Biochemist: The target is Conditioned medium-induced protein 4 from Salinirubellus: MQTNDRVERLKQLYIDLGGEPTSTERQHARRGDFPDEATVDERLGRVVERMRERYGFRTSLDRPALVTVVRGYYAGRSDAEVAAHLGVSPETVARARVNLHLFRPADTEATFDVDALRTLLDGGASVADAAAELGVAPSTAGEYAHVLRVQQDARVSGYRYPEEFEELLEVDTERLGRTYRTDRRTMEEVVD

The starting design is a 92-residue minibinder: PSPAVLALAEKMLRLYRELQAEPGGEEALIELIFDMQDERDEVRARPNPSPAEIAFLTKAIAGVKRFMDETPGAPDEEAERRVREILAEAAQ

Backbone model:
């Protein structure tokens, strides 16, 4: 109950301060355009759909659920927490998260040398041959090979999709938290 | 089993035969495993999940992994028989 009132108050405060619901980019780029043509969630969903078209990945999660996966990742939620929210298994969340180029260190942590697997696969070895060289089960090597392929796709794309997600979420966060903005200090800490 | 589950089972047999004819299809088997895992999660999320479909997909997933681990793509009648046994067991 009070959560809805708080959200409405933050939206009104943002508008009162002369901000558009959209980023400075939108305000800068378009005459007469208003940011409320598309919500942040709708824009995240369009990025997700562009990824599905480009990479052809498959998932049981619909677009709103995939947007929840994106938001959960950047909110620091575990795959289990997101899965509980969505009513699906953590495995389903993890696969969707990887396909969206949103990685965790554990995705490539194994009892064997995943960097060696990457090198063998990049050199043209089959999954079966790489598995034999590393002494791992072919099905295990194949599962990690999928993660490594998606990581390569992300590198080839210059991480454009995580960047798009971050821009949309930073704009949304900036709008909602304008009174307590600390962006300059945060950037200086990263540089330092 | 539902038509979606049966289609995955038929894809399993088709991909297995393609592997027998030409090595290097392991990526397709991994994709099939992921498709089966996704279908199993979808079945589990239904208001009235079918235990039989969940069990079939669970056995099929394990069977594809076992095939990959024990049969490195060489053609033979034994490997085809094992795939048919996996499908038959999963259908119980």
């Amino acid at each position: 109950m009070q959560t809805n009132d708080r959200v409405e108050r933050l939206k009104q405060l943002y508008i009162d301060l002369g901000g558009e619901p959209t980023s400075t980019e939108r305000q800068h780029a378009r005459r007469g355009d208003f940011p409320d043509e598309a919500t942040v969630d709708e824009r995240l969903g369009r990025v997700v759909e562009r990824m599905r078209e480009r990479y052809g990945f498959r998932t049981s999660l619909d677009r709103p659920a995939l947007v929840t996966v994106v938001r959960g990742y950047y909110a620091g939620r575990s795959d289990a927490e997101v899965a509980a929210h969505l009513g699906v298994s953590p495995e389903t969340v993890a696969r969707a998260r990887v396909n969206l180029h949103l990685f965790r260190p554990a995705d490539t942590e194994a009892t064997f040398d995943v960097d060696a697997l990457r090198t063998l696969l990049d050199g043209g070895a089959s999954v079966a041959d790489a598995a034999a060289e590393l002494g791992v089960a072919p099905s295990t090597a194949g599962e990690y090979a999928h993660v490594l392929r998606v990581q390569q796709d992300a590198r080839v794309s210059g991480y454009r999709y995580p960047e798009e997600f971050e821009e949309l979420l930073e704009v949304d966060t900036e709008r909602l938290g304008r009174t307590y903005r600390t962006d300059r200090r945060t950037m200086e800490e990263v540089v330092d | 089993p539902s038509p979606a589950v049966l289609a995955l089972a038929e894809k399993m047999l088709r991909l297995y035969r393609e592997l027998q004819a030409e090595p290097g299809g392991e990526e397709a088997l991994i994709e099939l495993i992921f498709d089966m895992q996704d279908e199993r999660d979808e079945v589990r999320a239904r208001p009235n999940p079918s235990p039989a479909e969940i069990a079939f997909l669970t056995k099929a997933i394990a069977g594809v992994k076992r095939f990959m681990d024990e049969t490195p793509g060489a053609p033979d009648e034994e490997a085809e028989r094992r795939v048919r046994e996996i499908l038959a067991e999963a259908a119980q």

Where do they meet?

Structural biologist: Binder helices 2 and 3 lie against a largely helical, polar surface. Helix 2 faces target arginines R58, R95 and R149 and the hydroxyls of S89 and T92, while helix 3 reaches target P138, S139 and E143. The structures, like every verdict on whether binding rises, falls or holds, are computed rather than measured. Each variant is built on the best design so far, the template.

Biochemist: What about E31W, D41L and K65L? E31 grazes target R58, D41 hydrogen-bonds to target S89 and T92, and K65 forms a salt bridge with target E143.

Structural biologist: Predicted affinity is much lower, and no reliable binding mode emerges. Leucine can supply neither the hydrogen bonds nor the charge, which probably leaves polar target groups unpartnered.

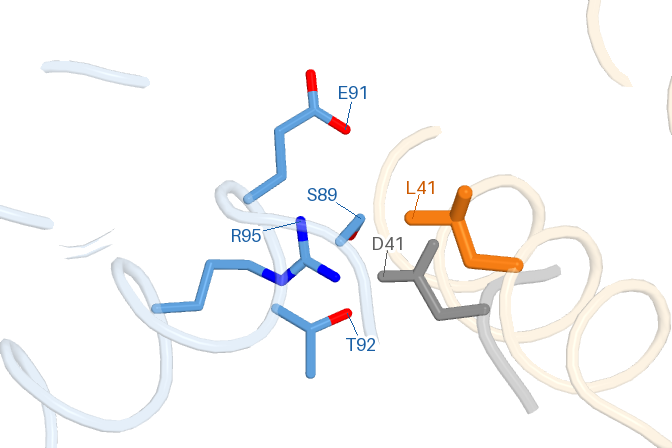
D41L overlaid on the template's pose, with the old side chain gray, the new one orange, and target S89, E91, T92 and R95 blue. In every panel, a dashed line is a polar contact in that particular model; the text follows the consensus of the predictions, so the two can differ.

Biochemist: And I30Q, E78Q and A88R? I30 rests against target S139, G142 and E143; the others, in helix 4, have no lasting target contact.

Structural biologist: The calculation strongly disfavors them and cannot place the binder with confidence. I suspect I30Q, since a polar amide may cover the surface around target G142 less well than isoleucine.

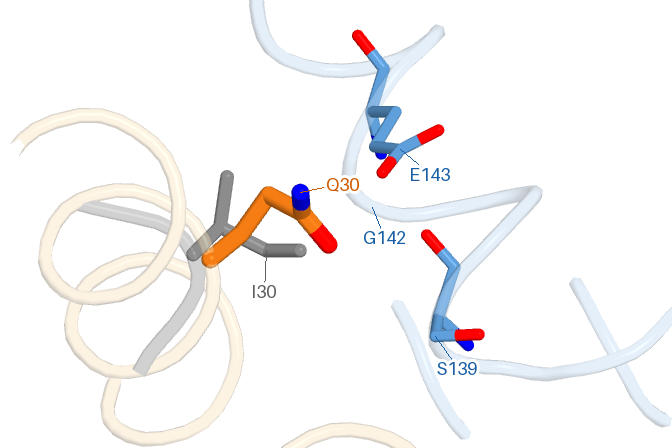
I30Q on the template's pose, beside target S139, G142 and E143.

Biochemist: How do F34H, E42H and D69I fare? F34 lies against target R95, E143 and H146, E42 has no steady partner, and D69 touches target P138 and hydrogen-bonds to S139.

Structural biologist: They are predicted to weaken binding greatly, leaving the complex uncertain. Isoleucine cannot take over the bonds to the backbone and hydroxyl of target S139, and histidine offers a smaller, more polar ring. Either could matter.

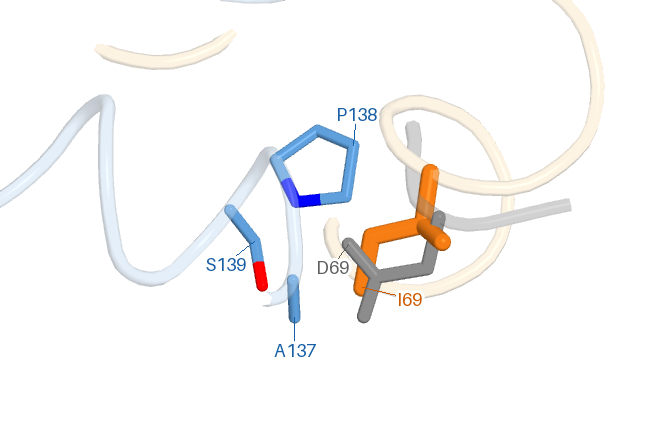
D69I on the template's pose, near target A137, P138 and S139.

Biochemist: Take E27L, D38Q and D41T. E27 pairs with target R149, D38 with target R95, and D41 bonds to target S89 and T92.

Structural biologist: This set is predicted to be very damaging, with no dependable arrangement to inspect. Stripping negative charge from helix 2 plausibly spoils its match to an arginine-rich surface.

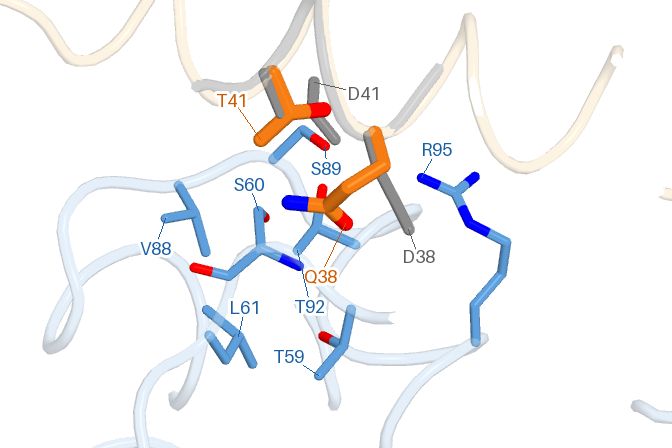
D38Q and D41T on the template's pose, with target S60, S89, T92 and R95.

Biochemist: What of E26K, E27K and D38N? E26 touches target V127 and A128, while E27 and D38 have those arginine partners.

Structural biologist: Predicted affinity is far lower, and the binder's position is unresolved. K27 may repel target R149, and N38 keeps roughly aspartate's shape without its charge.

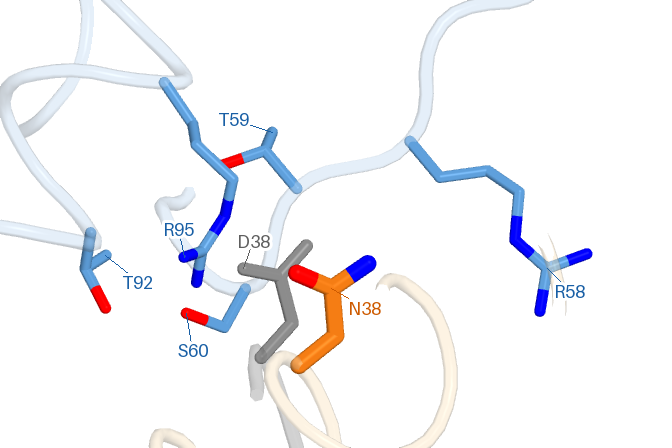
D38N on the template's pose, with target R58, S60, T92 and R95.

Biochemist: Suppose we take F34V, D35G and M68Y. F34 covers target R95, E143 and H146, D35 pairs with target R58, and M68 touches target S139.

Structural biologist: That variant is heavily disfavored by the calculation and yields no trustworthy complex. Valine lacks phenylalanine's reach and glycine may loosen helix 2, though the tyrosine could contribute too.

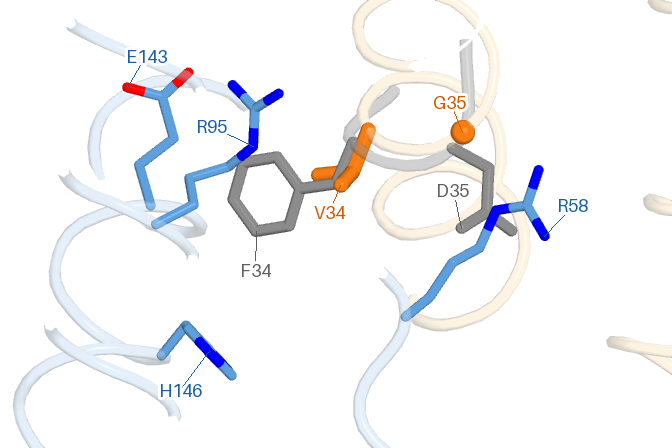
F34V and D35G with target R58, R95, E143 and H146.

Biochemist: And I30W, Q37P and E78Q? I30 sits over target G142, Q37 hydrogen-bonds to target R95, and E78 has no regular partner.

Structural biologist: Binding is predicted to weaken sharply, without a clear docking position. Proline tends to break a helix, and tryptophan may be too bulky here.

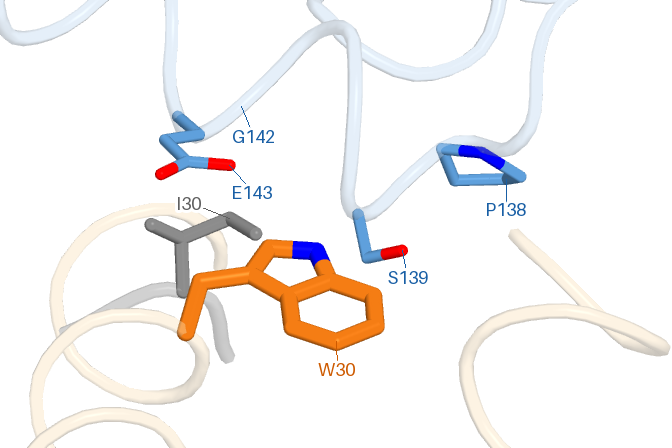
I30W with target P138, S139, G142 and E143.

Biochemist: What happens with D41H and M68L, where D41 bonds to target S89 and T92 and M68 leans on target S139?

Structural biologist: The pair is predicted to be highly damaging, and its contacts cannot be assigned. Histidine probably fits those hydroxyls less well than a compact carboxylate, but the leucine's effect is not separated.

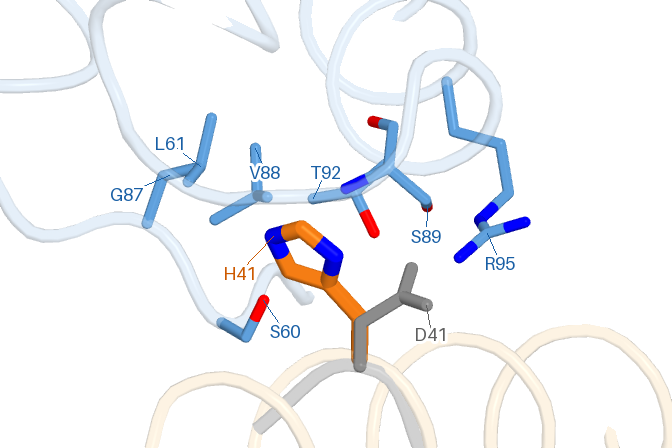
D41H on the template's pose, with target V88, S89, T92 and R95.

Biochemist: Consider E27Q, D35S and D41G. The old residues engage target R149, R58, and S89 with T92, respectively.

Structural biologist: Predicted affinity is much lower, with no convincing placement. Losing acidic side chains from helix 2 is again a likely cause, perhaps compounded by glycine's flexibility.

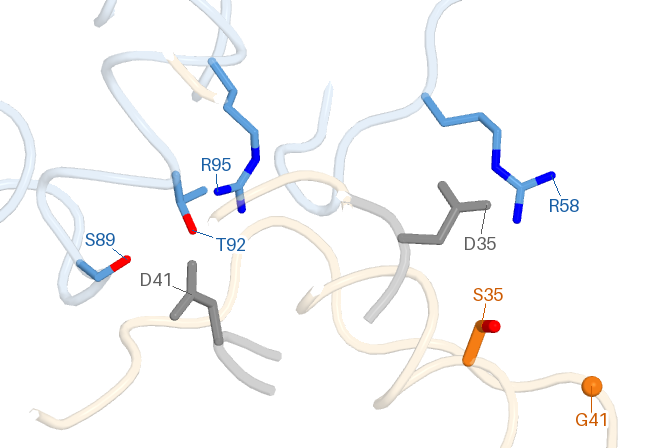
D41G and D35S on the template's pose, with target R58, S89, T92 and R95.

Biochemist: How about Q37N and D69L? Q37 bonds to target R95, and D69 to target S139.

Structural biologist: The calculation disfavors this strongly and settles on no reliable complex, so the starting design remains the template. Asparagine may fall short of target R95, and leucine, like isoleucine earlier, has no side-chain hydrogen bonds to offer.

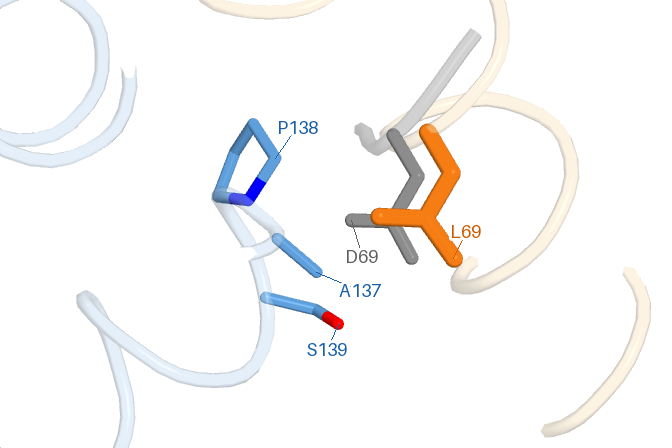
D69L on the template's pose, near target A137, P138 and S139.

Biochemist: What about L19N and E31N? L19, in helix 1, has no persistent target contact, and E31 only brushes target R58.

Structural biologist: Predicted affinity is higher, and this becomes the template. N31 now rests against target R58, while N19 still has no steady partner. The closer contact may help, though neither substitution is tested alone.

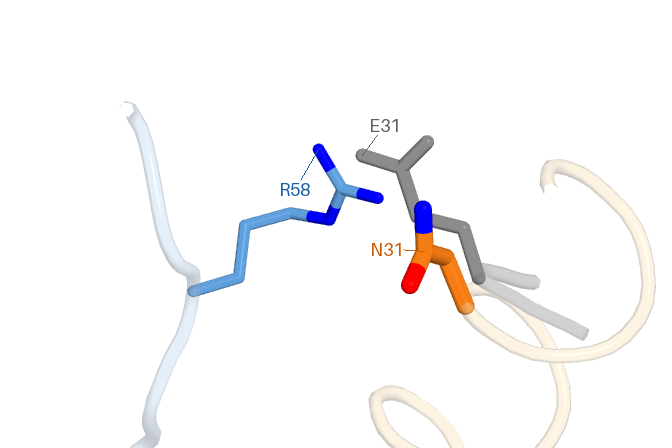
E31N beside target R58.

Biochemist: And E26D, D35I and A45R, all in helix 2? E26 touches target V127 and A128, D35 pairs with target R58, and A45 just reaches target G87.

Structural biologist: They are predicted to strengthen binding greatly, and all carry forward. R45 lies along target G87 and V88, I35 contacts target R58 without a salt bridge, and D26 only skims target A128. Binder F34, M68 and P72 gain contacts with target E143, P138 and A128, respectively, while N31 loses its contact. Arginine's reach plausibly extends the interface, but the credit may be shared.

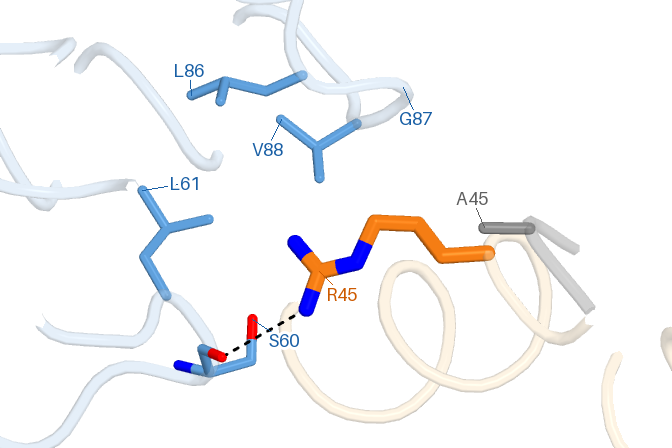
A45R with target S60, L61, L86, G87 and V88.

Biochemist: What do D38T and R45L do? D38 now hydrogen-bonds to target S60 and T92 and pairs with R95; R45 covers target G87 and V88.

Structural biologist: Predicted affinity is lower, so the template stays. T38 still touches target T59 and S60 but loses the polar bonds, and L45 keeps only target V88. Binder D41 picks up target R95 and gives up its bonds to S89, suggesting that the neighboring aspartates work as a network.

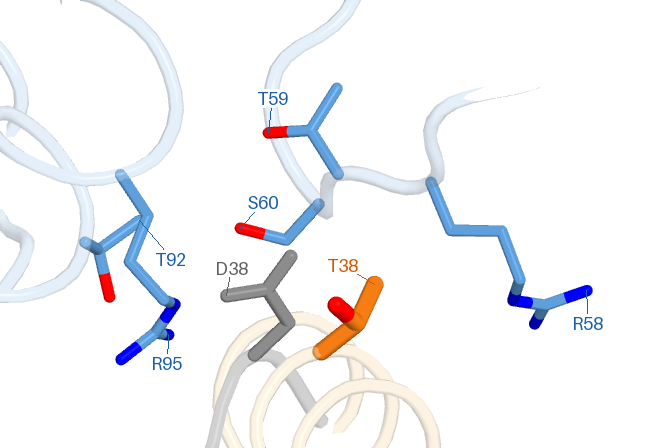
D38T with target R58, T59, S60, T92 and R95.

Biochemist: Take L15W, F34Y and D41N. L15, in helix 1, grazes target R58; F34 spans target R95, E143 and H146; D41 bonds to target S89 and T92.

Structural biologist: Together they are predicted to be very damaging. W15 settles against target R58, but Y34 retains only target R95, and N41 only a bond to the side chain of target S89. Binder I30, Q37 and M68 also lose contacts. New hydrogen bonds from binder N19 and R45 apparently cannot offset a looser center.

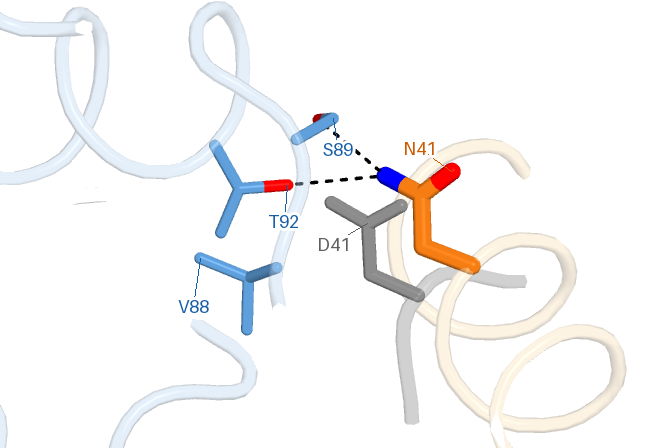
D41N with target V88, S89 and T92.

Biochemist: And E27D, N48D and A88E? E27 pairs with target R149; binder N48, in a loop, and A88 have no stable target contact.

Structural biologist: The calculation disfavors them. D27 keeps the salt bridge, the other two remain unengaged, and binder I30 gains contact with target E143. The contacts don't explain this result.

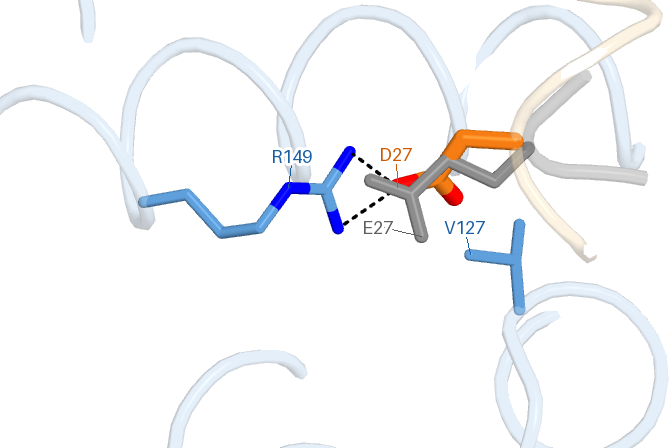
E27D near target V127 and R149, with the old binder overlaid on the new pose.

Biochemist: What of P23E, I35D and K59R? I35 touches target R58; binder P23, in a loop, and K59, in helix 3, lack steady target partners.

Structural biologist: This variant is predicted to be advantageous and becomes the template. D35 restores the salt bridge to target R58, which also gains a hydrogen bond from binder N19. E23 and R59 stay unengaged, and binder Q37, D38 and M68 give up some contact. Polar partners may suit target R58 better, in which case isoleucine was only a passenger earlier, but neither variant isolates it.

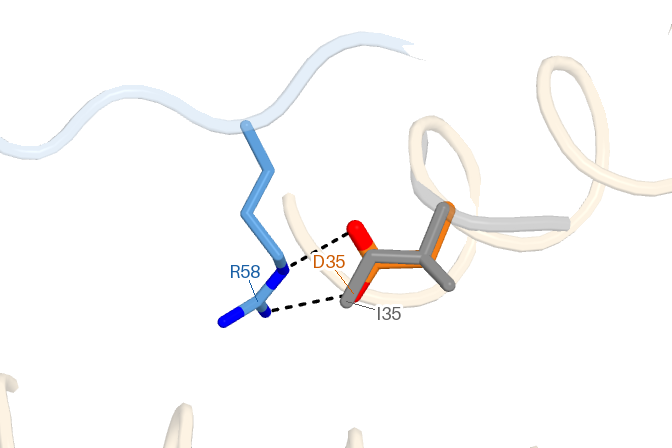
I35D beside target R58.

Biochemist: How about D35R, R45K and P72L? D35 pairs with target R58, R45 touches target G87 and V88 and bonds to the S60 backbone, and loop residue P72 meets target A128 and P138.

Structural biologist: Predicted affinity is far lower. The binder shifts: R35 meets target L13 and Y14, K45 keeps only target G87, and L72 retains proline's partners. Target R58 trades binder N19 and D35 for E27 and F34. Repulsion between the new arginine and target R58 may drive the move.

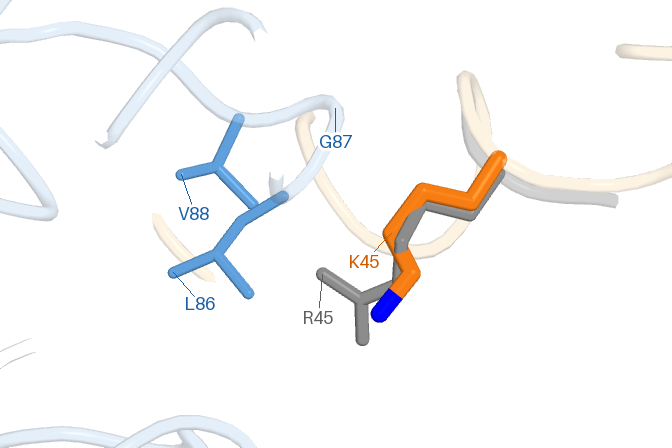
R45K near target L86, G87 and V88, with the old binder overlaid on the new pose.

Biochemist: Which design comes out best overall?

Structural biologist: The one carrying L19N, P23E, E26D, E31N, A45R and K59R, with a confidently modelled interface and much higher predicted affinity than the start: PSPAVLALAEKMLRLYRENQAEEGGDEALINLIFDMQDERDEVRRRPNPSPAEIAFLTRAIAGVKRFMDETPGAPDEEAERRVREILAEAAQ

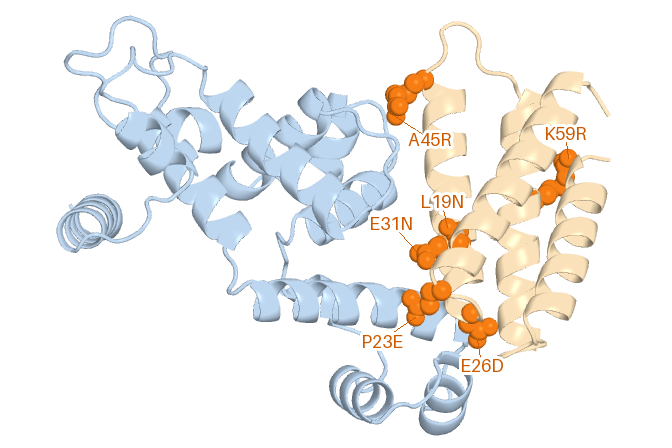
The final complex, with the target pale blue, the binder pale orange and side chains that differ from the start as orange spheres.

Biochemist: So what does this target want from a binder?

Structural biologist: The predictions favor an acidic helix 2, with D35 facing target R58, D38 and the neutral Q37 facing target R95, and D41 bonding to target S89 and T92. Binder E18 and N19 give target R58 further polar partners. Nonpolar cover comes from I30 over target G142 and F34 across target R95, E143 and H146, while a long arginine at binder position 45 reaches the target loop at G87 and V88. On helix 3, the favored design keeps K65 paired with target E143, and M68 and D69 against target S139.

Because the substitutions come in groups, individual blame is an inference. Still, the predictions argue against removing the carboxylates at binder positions 38, 41 and 69, replacing I30, F34 or R45, putting positive charge at 27 or 35, and introducing glycine or proline into helix 2.